# Design review: a nanobody against a PHP domain-containing protein from Bacillota

Target sequence: MKIDFHTHGKLAKKLPFSKEYTDLLFQKARKKGLDAICLTEHFNTLSFRDMYNYIYNEYEHVGDGCQTKDGLFIFFGMEVDIAEGGHTLVIGRYQDIISLNCLLDDYKQKGCFLPFDRLCELVKSYDVLFGGAHPFRQGSHIPELSLEQLNQFDFFDLNGKDLSCNQQQTEMQVSSLATYCHKPVVAGSDTHQATQYGCVMTCFENNMTTLNDLKNEIKNQKYTITIADSLTIQVEDATIQKRLLKEVYKLGGNYVALLD

Starting nanobody, numbered sequentially along the chain: QLQLQESGPGLVKPSETLSLTCTVSGGSVSLLGFFWSWIRQPPGKGLEWIGHIFNLVHPDYNPSLENRVTISVDTSKNQFSLKLSSVTAADTAVYYCAREGYTFQGEAYIDYRGQGTLVTVSS

A model of the two together, with the target as the first chain:
Amino acid sequence: MKIDFHTHGKLAKKLPFSKEYTDLLFQKARKKGLDAICLTEHFNTLSFRDMYNYIYNEYEHVGDGCQTKDGLFIFFGMEVDIAEGGHTLVIGRYQDIISLNCLLDDYKQKGCFLPFDRLCELVKSYDVLFGGAHPFRQGSHIPELSLEQLNQFDFFDLNGKDLSCNQQQTEMQVSSLATYCHKPVVAGSDTHQATQYGCVMTCFENNMTTLNDLKNEIKNQKYTITIADSLTIQVEDATIQKRLLKEVYKLGGNYVALLD
Amino acid sequence: QLQLQESGPGLVKPSETLSLTCTVSGGSVSLLGFFWSWIRQPPGKGLEWIGHIFNLVHPDYNPSLENRVTISVDTSKNQFSLKLSSVTAADTAVYYCAREGYTFQGEAYIDYRGQGTLVTVSS
């Protein structure tokens, strides 16, 4: 099972939710050879719960997630900012992700993010996977957390965007942190556009549709990570495409219609 | 290019504290995600890991030396330091500073190392 552990369902946080764009992304993820994604949208993206409600009602329920007609499996999750600076990943069952998102409503603006300890206490009261997202990205203070705090993570994110900037350094930094904490590493593209899918993958021998099976496979590290030779081109393409499509939107155009 | 250079006294008296400094150039000691390490080689013997500091704030030391070792970072000078207290003749060695990392397989490796400095413990 080839999984992308860090994905978004919208072009950008401030743009309205588009059913057509989200459906297109999932179709393209499957065409790029992914079997599953973790949908870890920004917890403070515009219309977060409307997007997740659409996905939950549109696709077939299988295990602890959803499956598209093309066979893409979707684990629900979110990306949550911390007051210290940086991002965390929360992967869980739909109802738990929605409940957590609602409880975080007062903490969605810059300057109002929860401190790590408070977020961890809240998140750990639910049955979830908790990850450190792109911990060495500029502005992240996750590596500076105490060892006790770092040990609350279930995994660290080897991120396609960071890898595209400096692959060797990113691999060394993330593997060193994970080794220091005795925690597994999983790979996620951090994509907002279809062209970035497949730039990194976490490849499991087993297929998983439940949160418990996913937890066990990560804990036992029964997977490999692949980084595409095209990684840099894919991320550059996706970055330029995002910028251009946002300009189409600002000019009143239908950016989704340009993506066939 | 990242470069590391050891400095300090080449002769230390028994029972005193050995103090060495590693100056980092062509890069920053403040760059997180790396181990800043001290290693030594006694005459006619293999390399011995002394200890490291990770992310400026996480020191770990060789258990055989941990009661005598302190590793610290000075970000303003772009340096990290070794202090080894209560030295004996057994602490005579070539001392190296290094930057280390880990592979995804959990194997440690050195990507940059200094030229080494000989420290002799003698009366």

All structures and binding changes described here were computed by a predictive model, and none was measured.

## Trial 1: D60P

The binder's Asp60, in CDR2, only grazed the target's Tyr180. After D60P, the binder was predicted to bind as before. Proline held no lasting contact. The binder's Pro59 settled against target Tyr180 while its His58 left that ring, so one contact may have replaced another. The starting design remained the parent sequence.

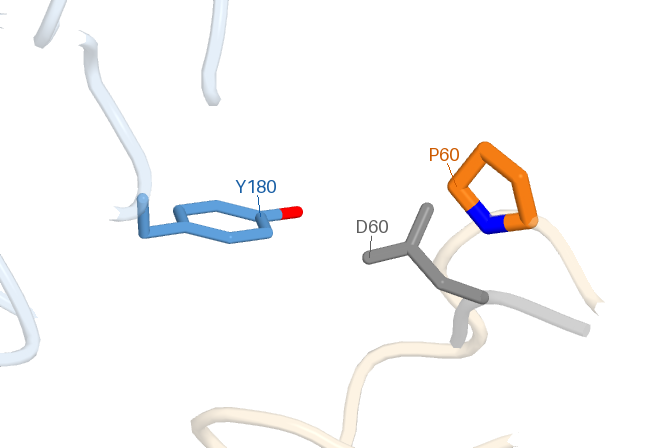
D60P near target Tyr180, with the old side chain in gray, the new one in orange and the target in blue. Dashes in these pictures mark polar contacts in a single prediction; the text follows the consensus of the predictions, so the two can differ.

## Trial 2: Q105H

Gln105, in the binder's CDR3, had no consistent contact with the target. Q105H was modelled to make the nanobody bind no differently. Histidine also stayed clear of the target and no other contact changed, which probably explains the result. The swap was not kept.

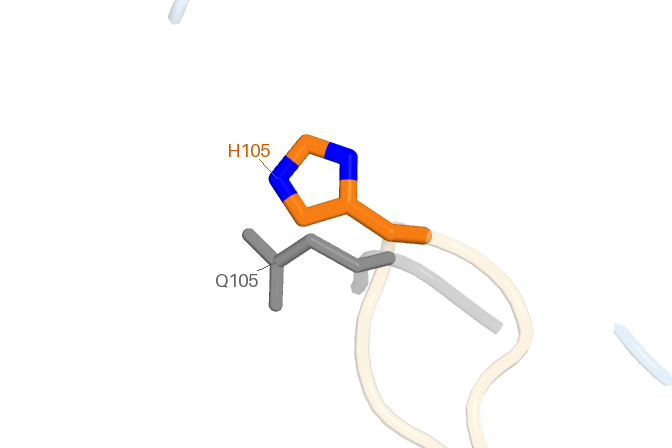
Q105H, with no target residue close enough to be drawn.

## Trial 3: F104L

The binder's Phe104, also in CDR3, lay against the target's Leu158, Glu171, Ser175 and Val185. Predicted affinity after F104L improved. Leucine still met target Leu158 and Glu171 and formed a backbone hydrogen bond to Ser175. Nearby, binder Tyr102 exchanged its backbone bond to target Ser175 for packing against Ser175 and Ser176. A smaller hydrophobic side chain may have let the loop sit more comfortably along the helix. This variant became the parent sequence.

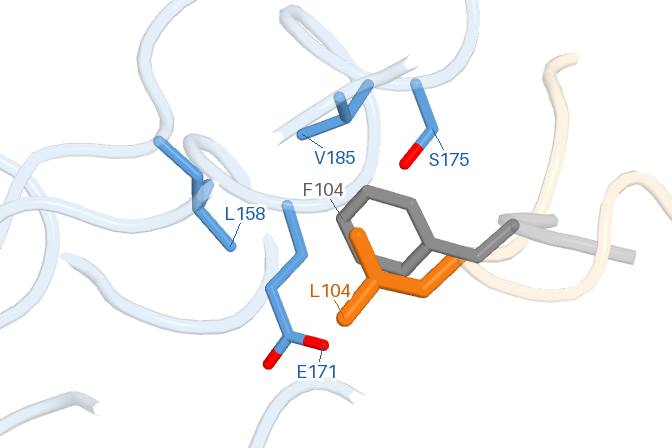
F104L among target Leu158, Glu171, Ser175 and Val185.

## Trial 4: G101V

Gly101 of the binder's CDR3 made only glancing contact with target Met172 and Ser176. For G101V, the predictions showed essentially no change in binding. Valine reached target Met172, but the binder's Tyr109 and Asp111 both lost their hold on that methionine. The gain and the losses plausibly cancelled, and the swap was set aside.

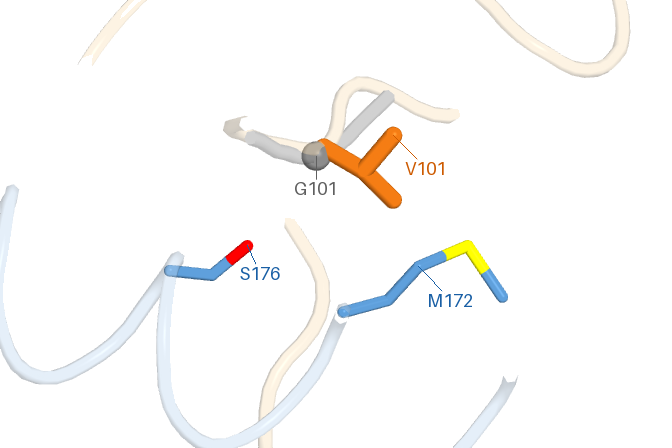
G101V beside target Met172 and Ser176.

## Trial 5: F35T

In CDR1, the binder's Phe35 rested on target Ser176 and Tyr180. After F35T, the binder was expected to bind about as well as the parent sequence. Threonine only brushed target Ser176. Binder Tyr102 shifted its backbone bond from target Ser176 to Ser175, and binder Leu104 traded target Glu171 for Ile225. The ring appeared dispensable, perhaps because binder Phe54 covered the same two residues. The swap was not carried forward.

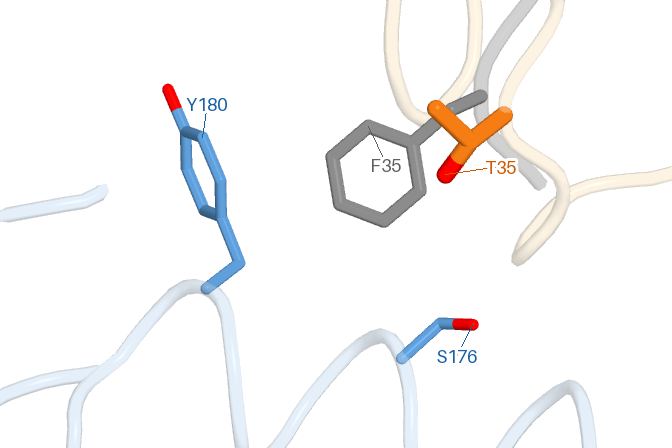
F35T beside target Ser176 and Tyr180.

## Trial 6: G101Y

This swap put tyrosine in place of binder Gly101, which scarcely reached target Met172 and Ser176. G101Y was predicted to make the nanobody bind the target better. The ring lay against Met172, a pairing that often suits methionine's polarizable sulfur. Elsewhere, binder Asp60 gained a hydrogen bond to target Tyr180, binder His58 reached target Leu147, and binder Tyr102 regained its backbone bond to target Ser175, although CDR3 lost some packing. The benefit may have come from both the ring and this wider adjustment. G101Y joined F104L in the parent sequence.

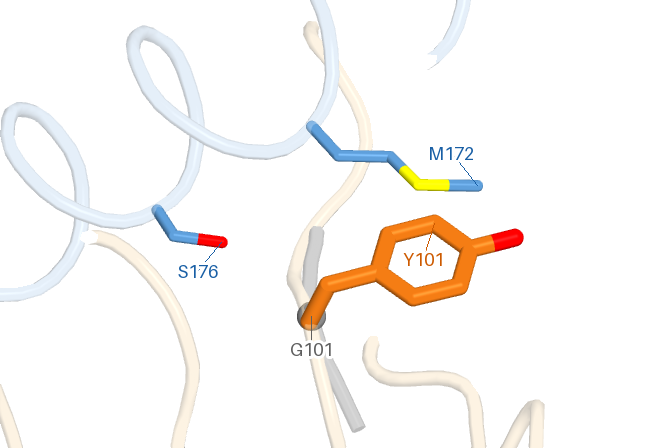
G101Y beside target Met172 and Ser176.

## Trial 7: Y101S

Serine replaced the binder's Tyr101, whose ring covered target Met172. Predicted affinity after Y101S was reduced. Serine still touched Met172 and added a hydrogen bond to target Ser176, but the binder lost the contacts its His58 and Asp60 had made with target Leu147 and Tyr180. A small polar group apparently could not stand in for the ring, even with an extra hydrogen bond. Tyrosine stayed.

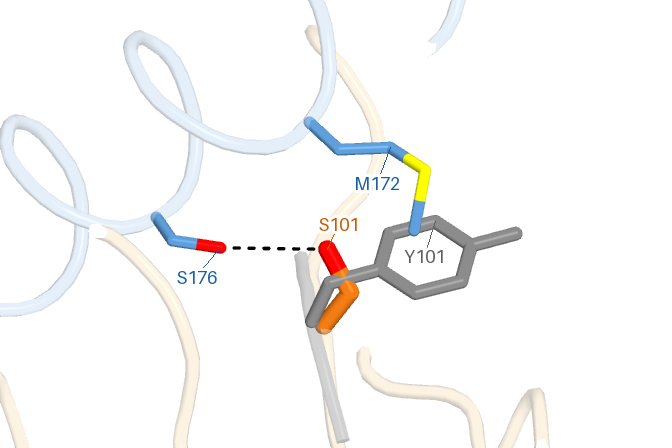
Y101S with target Met172 and Ser176.

## Trial 8: L104Y

In the parent sequence at this stage, binder Leu104 touched target Leu158, Ser175 and Val185. The computed binding change for L104Y was negligible. Tyrosine kept the last two contacts and lost Leu158. Farther away, the binder's Leu31, Asn55 and Val57 picked up target Gln169, Pro143 and Glu144, respectively, while its His58 left target Leu147. The site seemed to accept a larger residue without net benefit, and leucine was retained.

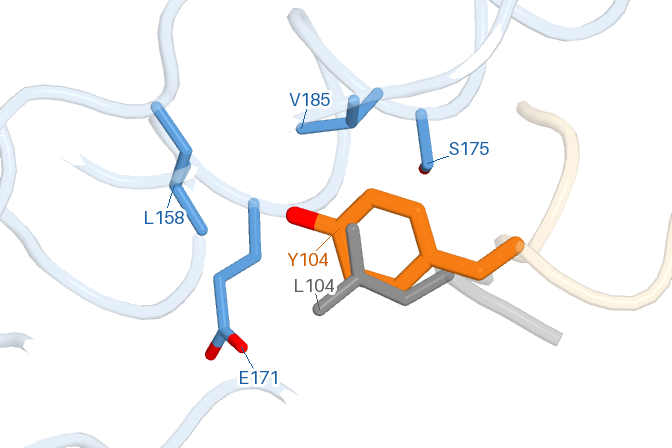
L104Y among target Leu158, Glu171, Ser175 and Val185.

## Trial 9: Y101F

This swap removed only the hydroxyl from binder Tyr101, which sat on target Met172. After Y101F, the binder was predicted to bind much as before. Phenylalanine met the same methionine and the other contacts held, suggesting that the ring mattered and the hydroxyl added little. The parent sequence kept tyrosine.

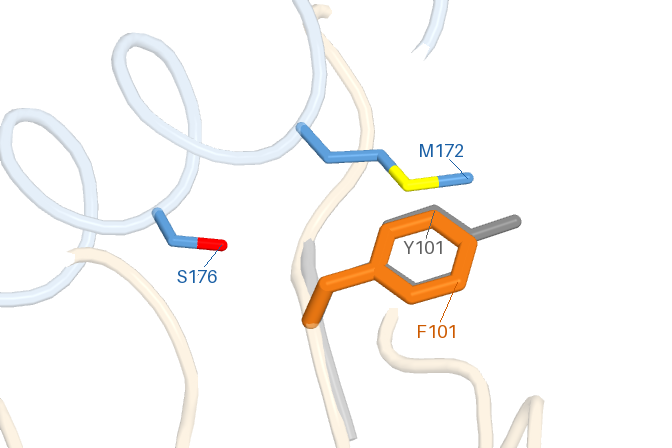
Y101F with target Met172 and Ser176.

## Trial 10: G33E

The binder's Gly33, in CDR1, lay just within reach of target Phe136, Met172, Gln173 and Ser176. G33E was modelled to make the nanobody bind far worse. Glutamate pressed against target Gln169, Met172 and Gln173, with a hydrogen bond to Gln169 and a backbone bond to Ser176. However, binder Leu32 lost its contact with target Glu144 and its backbone bond to Gln173, and binder Phe34 also came off Gln173. A long, charged side chain in this tight space probably displaced its neighbors. Glycine was kept.

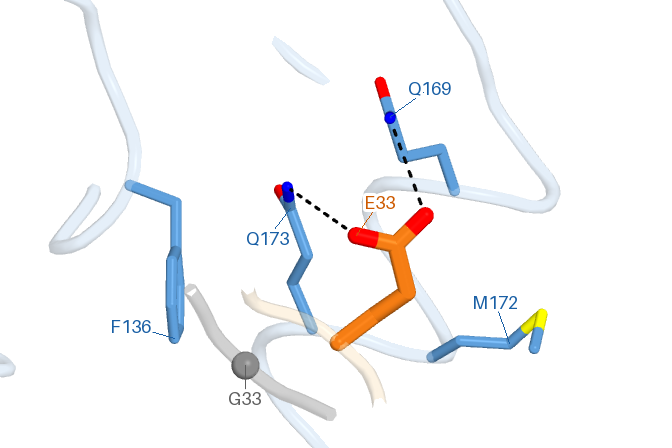
G33E among target Phe136, Gln169, Met172 and Gln173.

## Trial 11: Y101N

Asparagine took the place of binder Tyr101 over target Met172. Expected affinity after Y101N was lower. The methionine contact survived, but the binder's His58 left target Leu147, and its Asp60 and Tyr102 lost their hydrogen bonds to target Tyr180 and Ser175, respectively. The short polar amide probably offered too little surface to support the arrangement seen with a ring. The swap was dropped.

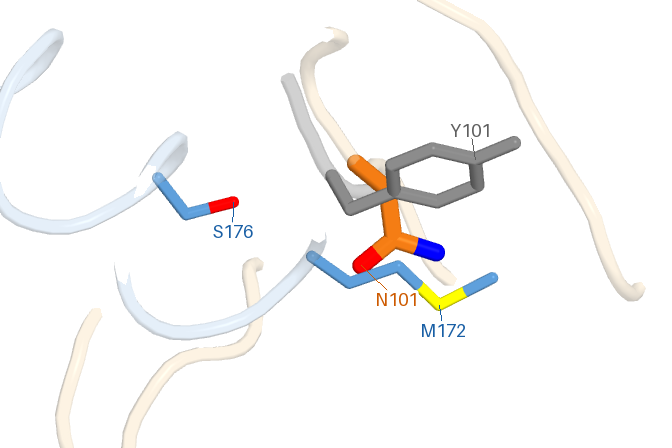
Y101N with target Met172 and Ser176.

## Trial 12: Y101R

Here the binder's Tyr101, packed against target Met172, became a long, positively charged residue. The computed change for Y101R was a large decrease in binding. Arginine still lay on Met172, and binder His58 found the backbone of target Leu145. However, the binder's His58, Asp60 and Leu104 lost their respective links to target Leu147, Tyr180 and Val185. A flexible, charged side chain was probably a poor partner for the nonpolar methionine. The parent sequence stood.

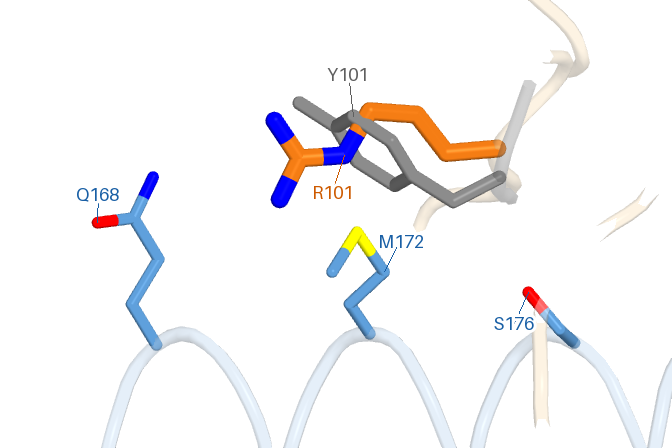
Y101R with target Gln168, Met172 and Ser176.

## Trial 13: F54N

Phe54, in the binder's CDR2, sat against Ser176, Leu177 and Tyr180 on one face of a target helix. After F54N, the binder was predicted to bind much more loosely. Of those three, asparagine reached only Tyr180, and binder His58 lost target Leu147. The likely cost was the loss of hydrophobic cover over the helix, especially at Leu177. Phenylalanine was retained.

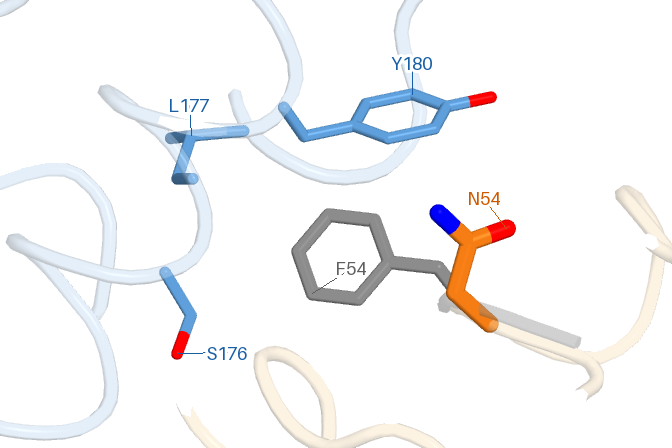
F54N against target Ser176, Leu177 and Tyr180.

## Trial 14: F54D

Aspartate replaced the same binder ring, Phe54, over target Ser176, Leu177 and Tyr180. F54D was predicted to make the nanobody bind far worse. The variant could not be placed reliably on the target, so there were no contacts to interpret. Burying a negative charge where a hydrophobic ring had been would plausibly be costly. The swap was discarded.

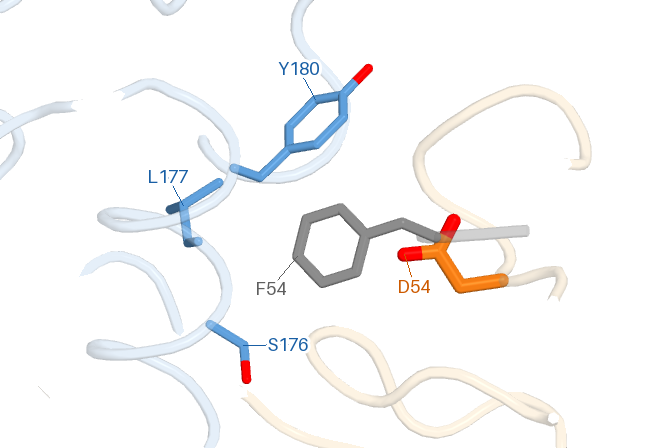
F54D with target Ser176, Leu177 and Tyr180.

## Trial 15: Y101L

This trial exchanged binder Tyr101, on target Met172, for a branched hydrophobic residue. Modelled affinity after Y101L was sharply reduced. Leucine touched Met172, but as with arginine, the binder's His58, Asp60 and Leu104 lost their links to target Leu147, Tyr180 and Val185. Hydrophobicity alone therefore seemed insufficient, and a flat ring may have been the useful feature. The contacts did not explain why leucine fared worse than serine or asparagine. Tyrosine stayed.

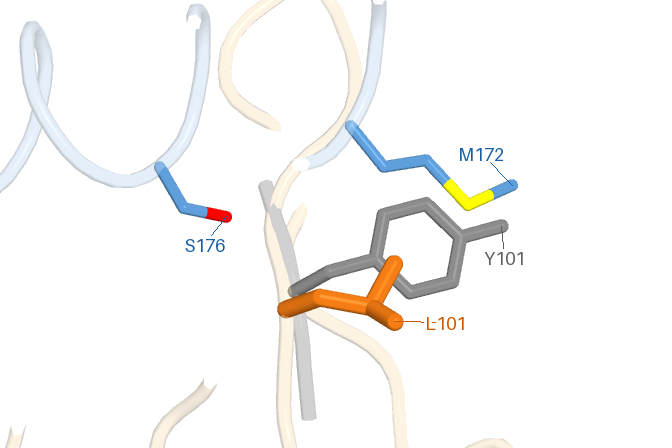
Y101L with target Met172 and Ser176.

## Trial 16: P59I

The binder's Pro59, in CDR2, had no stable contact with the target in the parent sequence. The computed change for P59I was an increase in binding. Isoleucine made no lasting contact either, but its neighbors did. Binder Asn55 and Val57 settled against target Pro143 and Glu144, and binder His58 left target Leu147 and hydrogen-bonded to the backbone of Pro143. Removing proline's backbone constraint may have let CDR2 fit this stretch more closely. The swap entered the parent sequence.

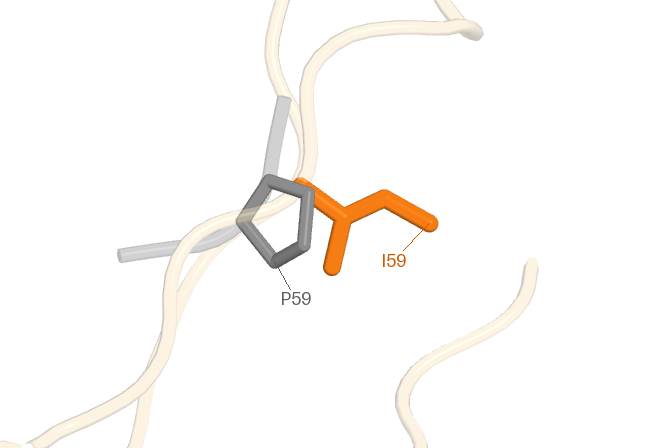
P59I, with no target residue near enough to be drawn.

## Trial 17: Y102F

The binder's Tyr102, in CDR3, made backbone hydrogen bonds to target Ser175 and Ser176 and leaned on Thr179. After Y102F, the binder was expected to bind as before. Phenylalanine preserved all three interactions and added packing against target Ser176, so the hydroxyl appeared unnecessary. The swap was not kept.

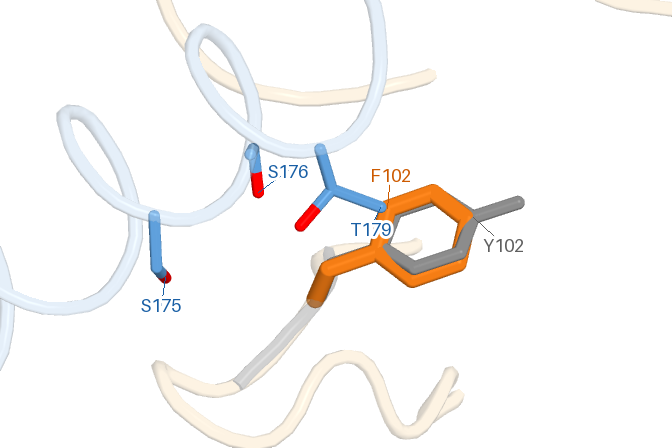
Y102F with target Ser175, Ser176 and Thr179.

## F104L+G101Y+P59I

The best design overall carried F104L+G101Y+P59I. It was predicted to bind far better than the starting nanobody, and its interface was modelled with confidence.

Final sequence: QLQLQESGPGLVKPSETLSLTCTVSGGSVSLLGFFWSWIRQPPGKGLEWIGHIFNLVHIDYNPSLENRVTISVDTSKNQFSLKLSSVTAADTAVYYCAREYYTLQGEAYIDYRGQGTLVTVSS

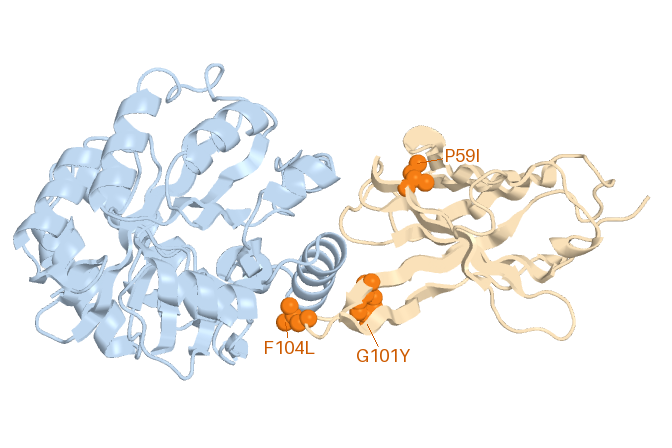
The final complex, with the target in pale blue, the binder in pale orange and the side chains changed by F104L+G101Y+P59I as orange spheres.

The predictions favored a binder that covered the target helix from Met172 to Tyr180 with aromatic rings. The clearest cases were binder Phe54, over target Ser176, Leu177 and Tyr180, and tyrosine or phenylalanine at binder position 101, over target Met172. Either ring also served at binder position 102, which made backbone bonds to target Ser175 and Ser176. At binder position 104, near target Ser175 and Val185, leucine outperformed phenylalanine, although tyrosine matched leucine in a later parent sequence.

The target's Pro143 to Ser146 formed a second contact area, met by the binder's Leu32, Asn55, Val57 and His58. Here the predictions preferred isoleucine to proline at binder position 59, probably through loop shape. The hydrogen bond from binder Asp60 to target Tyr180 accompanied the aromatic residues at position 101, but its own contribution was not isolated.

The predictions argued against asparagine or aspartate at binder position 54, against glutamate in the narrow space at binder Gly33, and against replacing the ring at binder position 101 with serine, asparagine or, above all, arginine or leucine. New contacts at a swapped residue were no guarantee of better predicted binding, particularly when its neighbors lost theirs.